# Minibinder edits against FliW

The target was the flagellar assembly factor FliW from Blastopirellula.

Target sequence: MDIYTARFGKLEIVDEDVILFADGLIGFESLVNWILLSDEQSEDLGWLQSLEQPEVALAVVSPRRYAPDYRVRLEKEEVSPIRLTADDEVFVLTIVSKHEDSLTVNLRAPVVINLTKQLGRQIVTSDDQPLQFEIQGGASYYRKSA

Starting binder: MRRFLFSFFFEPVDELPTDKPLTLKSVYYFERESESSGKSERVFIFVYEDEDGNKYNLLVIKQ

Here is the predicted structure of the unmutated complex.
């Protein structure tokens, strides 16, 4: 079917492209149907495009790109809604945000996507990770915050 | 149809017992450089327990 987006224009998708985020994303809790796209100009950049609101698309990146020592523990209760198993195709991504004049990622709230089952969830972890990790517009650095 | 899909290599390193029920307790995620290829690897550790409290750590490596 065809969908229309503000950033990418018209896209032709199938049901297998749609990822259900039953709890939405932080700041977009009511938007549950998303697709994962790559950016044509940057191989490290992806996009989560909402199917409910054509103007909503969130930039995502792999946390290792900007935090090479990134480690996260996901509890059973956090991954059970996406029915994650060892055989599933899975991605762990972080959403890029603008903070003042810089771009940041939230390393404490990774987006975990079970592609095999088409389920996704943004998981707030208890690990010592920065809530805002600067990736562009300044010196890249890794910091722990409480 | 154009869509963004990631390709994965899946190398299971351990086998889980198949003769008893297991419960997933947690999943650890980190990335590392492969010793054999020098390329980035995505590492998942699935921690399972059986009814007696025995733990089984399944290492799953994806590239």
């Amino acid at each position: 079917m065809d969908i229309y987006t503000a950033r990418f224009g018209k896209l032709e998708i199938v049901d297998e492209d749609v990822i259900l985020f039953a709890d939405g994303l932080i700041g977009f809790e009511s938007l549950v149907n998303w697709i994962l796209l790559s950016d044509e100009q940057s191989e490290d950049l992806g996009w989560l495009q909402s199917l409910e609101q054509p103007e909503v698309a969130l930039a995502v990146v792999s946390p290792r790109r900007y935090a090479p020592d990134y480690r996260v523990r996901l509890e059973k209760e956090e991954v059970s809604p996406i029915r994650l198993t060892a055989d599933d195709e899975v991605f762990v991504l972080t959403i890029v945000s603008k903070h003042e004049d810089s771009l940041t990622v939230n390393l404490r709230a990774p987006v975990v996507i079970n592609l095999t089952k088409q389920l996704g969830r943004q998981i707030v972890t208890s690990d010592d990770q920065p809530l805002q990790f600067e990736i562009q517009g300044g010196a890249s650095y890794y910091r722990k915050s409480a | 149809m154009r869509r963004f899909l990631f390709s994965f290599f899946f190398e299971p390193v351990d086998e889980l017992p198949t003769d008893k029920p297991l419960t997933l307790k947690s999943v650890y995620y980190f990335e590392r450089e492969s010793e054999s290829s020098g390329k980035s690897e995505r590492v998942f550790i699935f921690v399972y327990e059986d009814e007696d409290g025995n733990k089984y750590n399944l290492l799953v490596i994806k590239q």

All structures and changes in binding described here were predicted by computation, and none was measured.

## The first strand and outlying positions

Step 1 made the binder edit p.Ser26Asp, and by the model's reckoning the variant was a weaker binder than its parent, the best design so far. Ser26, on the binder's first strand, had only grazed target Arg73, Leu74, Glu75 and Lys76. The aspartate variant could not be placed reliably. A charged side chain may have fitted poorly beside this mixture of positive and negative residues.

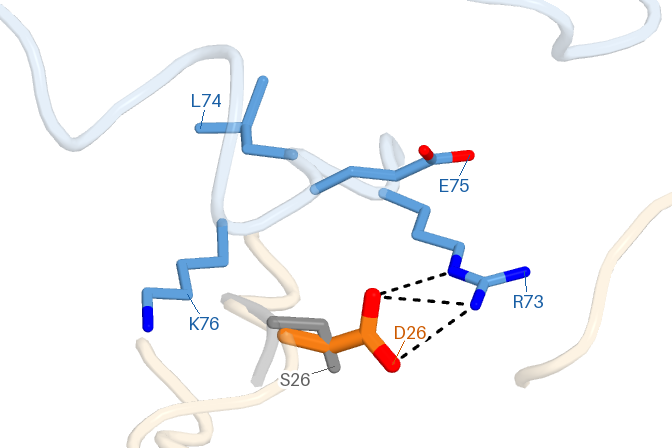
The p.Ser26Asp edit, with the old side chain in gray, the new one in orange, and target Arg73, Leu74, Glu75 and Lys76 in blue. The close-ups each come from a single predicted structure, whose polar contacts are dashed; some don't hold up in repeat predictions, and the text doesn't count them.

In step 2, the computed binding call for p.Tyr29Val was a large loss. Binder Tyr29 had rested against target Tyr70, Val72 and Val92 and shared a backbone hydrogen bond with Val72. Valine gave no dependable complex. It suits a strand, but was probably too short to replace the ring on this hydrophobic patch.

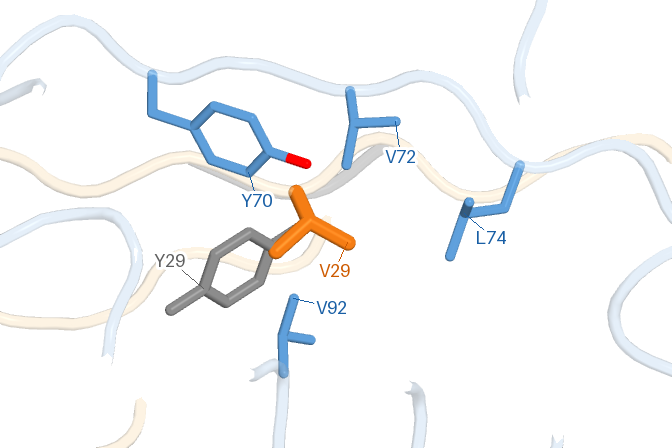
The p.Tyr29Val edit with target Tyr70, Val72, Leu74 and Val92.

With p.Val60Leu in step 3, predicted binding suffered. Val60, on the binder's third strand, had brushed target Ala86, and leucine added only a faint touch on target Arg143. Elsewhere, binder Phe44 lost its contact with target Val92. Leucine favors strands less than valine does and may have disturbed the sheet.

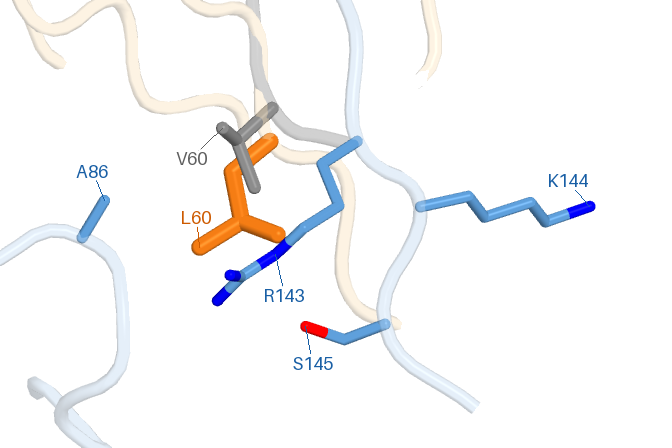
The p.Val60Leu edit with target Ala86, Arg143, Lys144 and Ser145, the old binder overlaid on the new pose.

In step 4, p.Phe4Met appeared inconsequential for modelled binding. Neither side chain at this binder loop position kept a steady contact with the target, which was consistent with the result, although the binder shifted its pose.

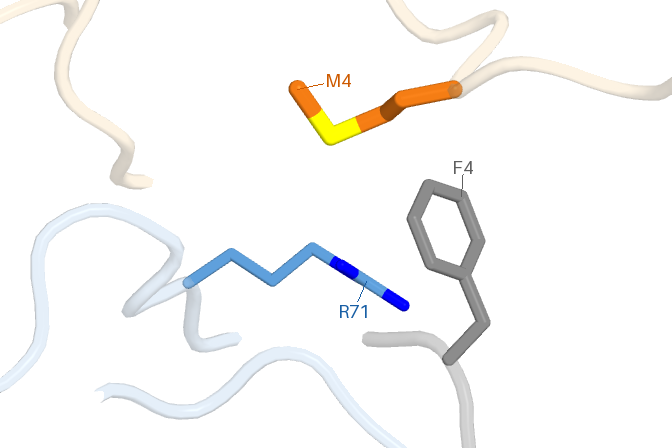
The p.Phe4Met edit with target Arg71, the old binder overlaid on the new pose.

Introducing p.Tyr29Met in step 5 was predicted to lower binding sharply. No reliable pose emerged to show methionine taking over the ring's contacts with target Tyr70, Val72 and Val92. Methionine is hydrophobic and longer than valine, so the two results together suggested a need for tyrosine's broad, rigid shape.

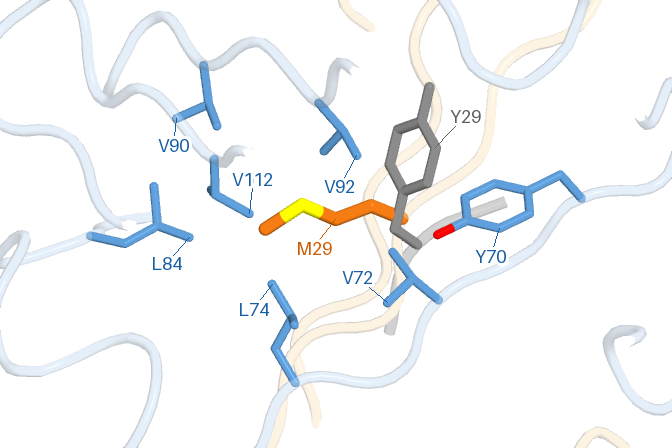
The p.Tyr29Met edit among target residues including Tyr70, Val72, Val90 and Val92.

Step 6 combined p.Val27Tyr and p.Arg32Trp, and the pair fell far below the parent in the prediction. On the binder's first strand, Val27 had made a backbone hydrogen bond with target Leu74, while Arg32 had just reached target Arg64. The variant's placement was uncertain. Either large ring might have crowded the strand pairing, but their effects could not be separated.

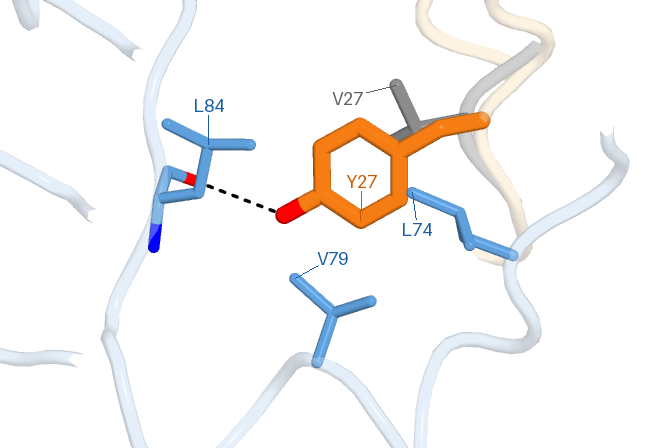
The p.Val27Tyr edit with target Leu74, Val79 and Leu84.

## Across the first and second strands

Step 7 tried p.Ser40Asp, which the model reckoned about as good a binder as the parent. Ser40, on the binder's second strand, had hydrogen-bonded to target Arg64. Aspartate made a salt bridge with the same arginine, and the pose shifted. The added attraction may have been offset by the cost of drawing charged groups out of water.

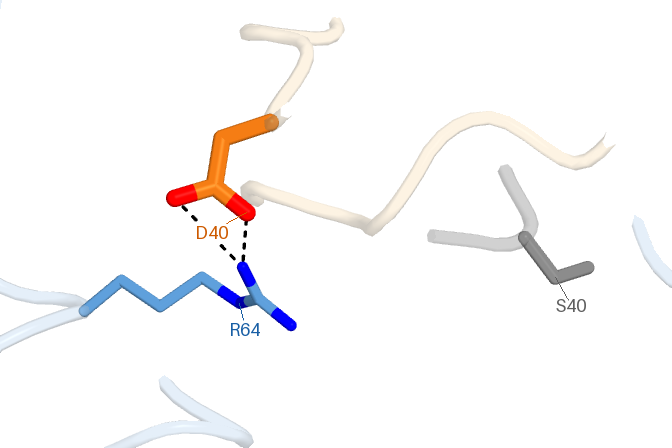
The p.Ser40Asp edit with target Arg64, the old binder overlaid on the new pose.

For p.Val27Leu with p.Tyr29Met in step 8, the predicted call was a heavy loss of binding. The original residues had paired through their backbones with target Leu74 and Val72, respectively, and the variant had no trustworthy pose. Methionine alone had already been very costly, so the step showed only that leucine did not rescue it.

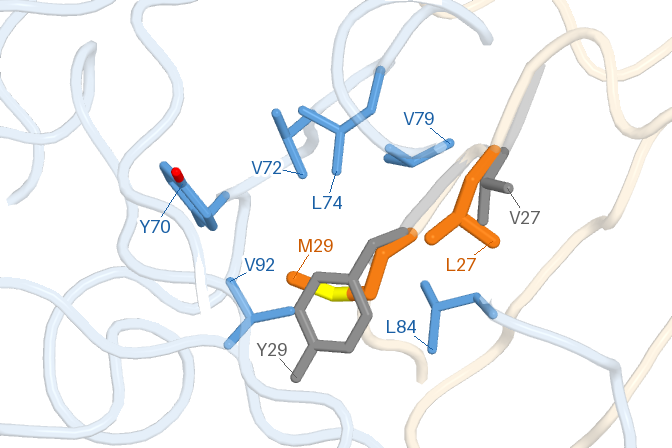
The p.Tyr29Met and p.Val27Leu edits with target Tyr70, Val72, Leu74, Val79, Leu84 and Val92.

With p.Phe4Ile and p.Phe44Glu in step 9, modelled binding suffered. Binder Phe4 had no lasting target contact, whereas Phe44, on the binder's second strand, had lain against target Val90 and Val92. The new complex could not be modelled with confidence. Putting a charge against two valines was the likelier cause, particularly as position 4 had tolerated methionine, but neither edit was tested alone.

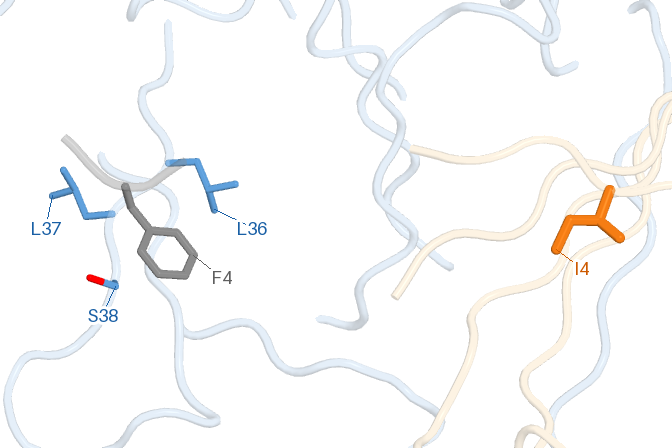
The p.Phe4Ile edit with target Leu36, Leu37 and Ser38, the variant overlaid on the parent's pose.

In step 10, p.Phe46Trp appeared beneficial to predicted binding, and the variant became the parent. Like phenylalanine, the tryptophan on the binder's second strand covered target Leu84, Thr85 and Ala86. The pose shifted, so that binder Phe10 met target Tyr141, and binder Ser26 leaned on target Arg73 and hydrogen-bonded to target Glu134. Binder Phe44 lost target Val92, as in step 3, so losing that contact was not decisive by itself. The larger ring may have covered its patch better or seated the binder more favorably.

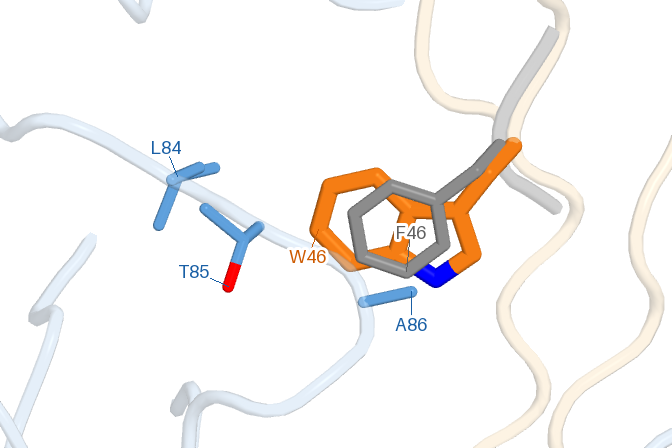
The p.Phe46Trp edit with target Leu84, Thr85 and Ala86, the old binder overlaid on the new pose.

Introducing p.Arg32His into this new parent in step 11 lowered computed binding. Arginine and histidine at this first-strand position each made only glancing contact with target Arg64, and the contacts did not explain the loss.

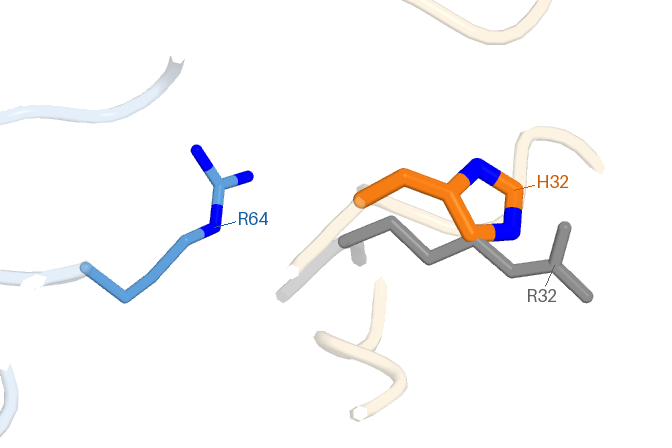
The p.Arg32His edit with target Arg64.

Step 12, p.Ser26Lys, was predicted to underperform the parent by a wide margin. Binder Ser26 had been touching target Arg73 and hydrogen-bonding to target Glu134, while the lysine variant found no convincing pose. Both charges had now fared badly here, which suggested a site better suited to a small, neutral residue.

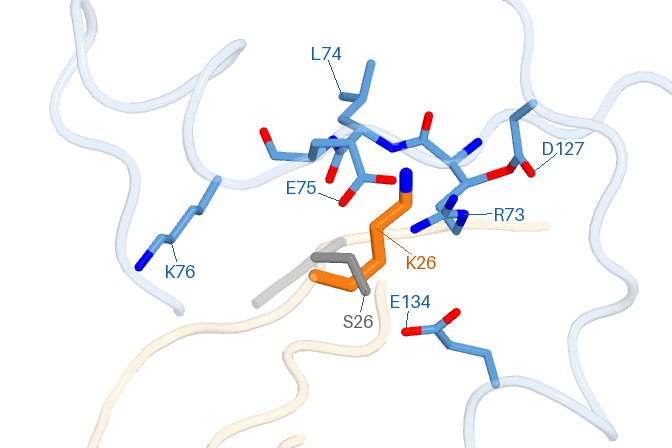
The p.Ser26Lys edit with target Arg73 to Lys76, Asp127 and Glu134, the variant overlaid on the parent's pose.

## The strand ends, the loops and position 26

Step 13 paired p.Leu24Phe with p.Lys62Arg. By the model's reckoning this was a stronger binder than the parent, and both edits were carried forward. Leu24, on the binder's first strand, had skimmed target Lys76 and Val79, whereas phenylalanine settled against both. On the third strand, binder Lys62 had lightly touched target Asp88 and Glu89. Arginine instead hydrogen-bonded to the backbone of target Ala86, though it also came near the like charge of target Arg143.

Elsewhere, binder Asp14, Ser26 and Val27 gained packing against target Tyr141, Glu75 and Leu74, respectively. Binder Phe10 left target Tyr141, binder Tyr28 left target Leu131, and binder Ser26 lost its hydrogen bond to target Glu134. Fuller nonpolar contact at position 24 and the hydrogen bond at position 62 were both plausible contributors, and neither could be credited alone.

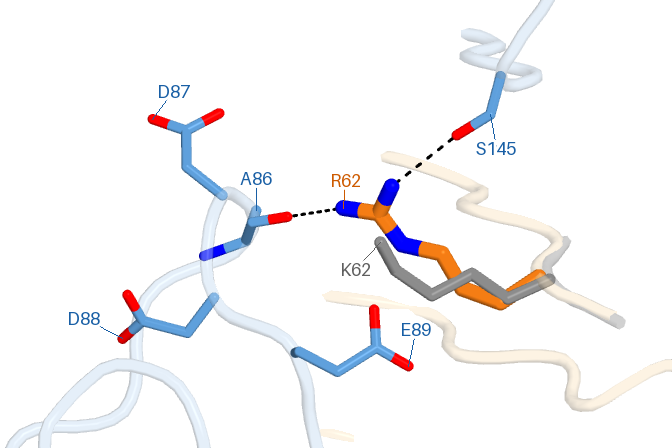
The p.Lys62Arg edit with target Ala86, Asp87, Asp88, Glu89 and Ser145.

In step 14, the computed call for p.Arg2Leu with p.Ser26Ala was essentially no change, and the parent was kept. Binder loop position 2 had no stable target contact before or after. Binder Ala26 rested on target Arg73, where serine had rested on target Glu75. Binder Tyr28 traded target Phe133 for Leu131, Glu134 and a hydrogen bond to the Gln129 backbone, while binder Asn57 lost its hydrogen bond to the backbone of target Gly137. These exchanges may have roughly cancelled.

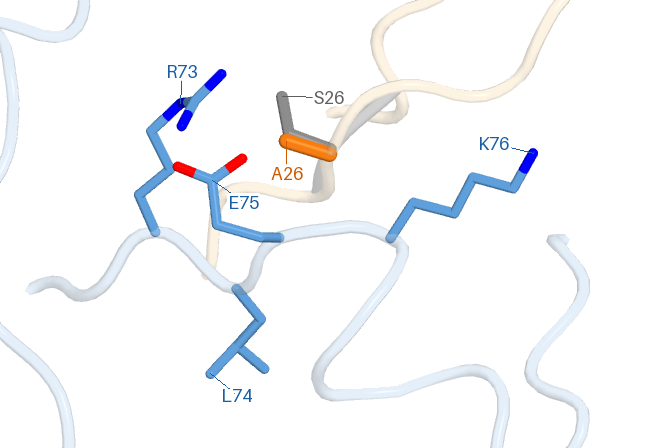
The p.Ser26Ala edit with target Arg73, Leu74, Glu75 and Lys76.

With p.Phe6Tyr in step 15, predicted binding declined. Neither ring at this binder loop position touched the target consistently. The pose moved, however, and binder Asp14, Leu16 and Pro17 all lost contact with target Tyr141. The added hydroxyl may have acted indirectly, by changing how the loop lay.

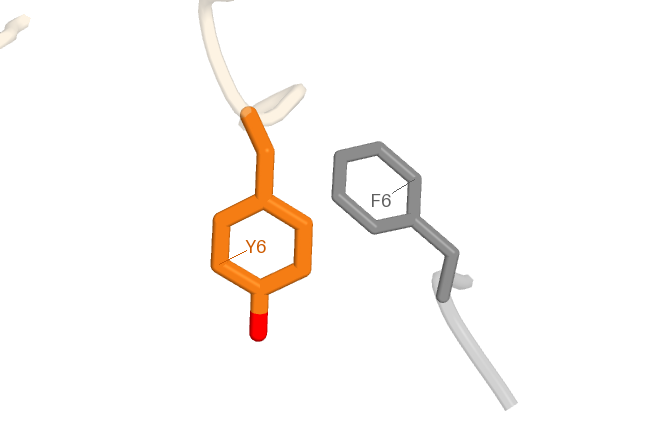
The p.Phe6Tyr edit, with the old binder overlaid on the new pose and no target residue near enough to draw.

In step 16, p.Ser26Ala alone appeared inconsequential for modelled binding and was not kept. As in step 14, the residue switched from target Glu75 to Arg73, binder Tyr28 moved from target Phe133 to Leu131 and Glu134, and binder Asn57 lost its bond to target Gly137. Binder Val13 also replaced Asp14 against target Tyr141. Serine's hydroxyl thus seemed dispensable, and p.Arg2Leu had probably contributed little.

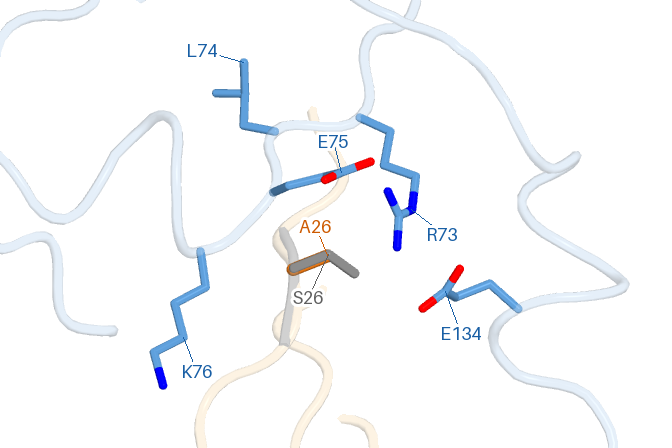
The p.Ser26Ala edit with target Arg73 to Lys76 and Glu134.

## The whole interface

The best design came from step 13 and carried p.Leu24Phe, p.Phe46Trp and p.Lys62Arg. It was predicted to bind far better than the starting binder, with a confidently modelled interface.

Final binder: MRRFLFSFFFEPVDELPTDKPLTFKSVYYFERESESSGKSERVFIWVYEDEDGNKYNLLVIRQ

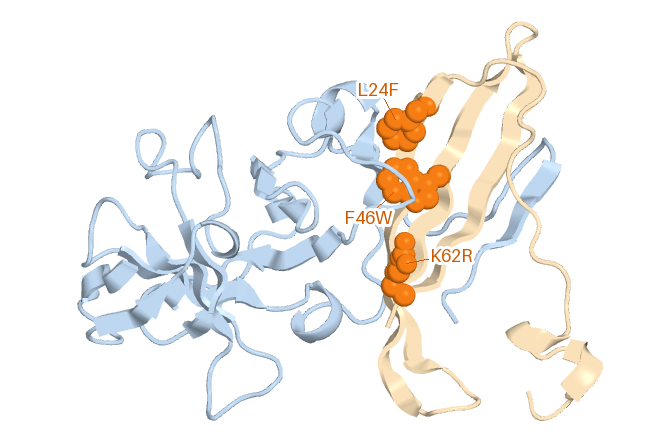
The whole final complex, with the target in pale blue, the binder in pale orange and the side chains that differ from the start as orange spheres.

The predictions favored a binder that paired its backbone with two stretches of FliW. On the first strand, binder Lys25, Val27 and Tyr29 bonded to target Lys76, Leu74 and Val72. On the third, binder Lys55, Asn57, Leu59 and Ile61 paired along target Ala139, Tyr141 and Arg143. A binder loop also covered Tyr141, and binder Glu15 and Arg42 formed salt bridges with target Arg143 and Glu89, though no edit tested those bridges.

Among binder side chains, the predictions favored tyrosine at 29 against target Val72 and Val92, tryptophan at 46 over target Leu84 to Ala86, and a small, neutral serine or alanine at 26. Phenylalanine at 24 and arginine at 62 were favored as a pair. Keeping binder Val27 and a hydrophobic Phe44 seemed prudent, although both were changed only alongside other edits. The changes to avoid were valine or methionine at 29, a charge at 26, leucine at 60, histidine at 32 and tyrosine at 6. Those last three weakened predicted binding from positions that had made little or no contact with the target.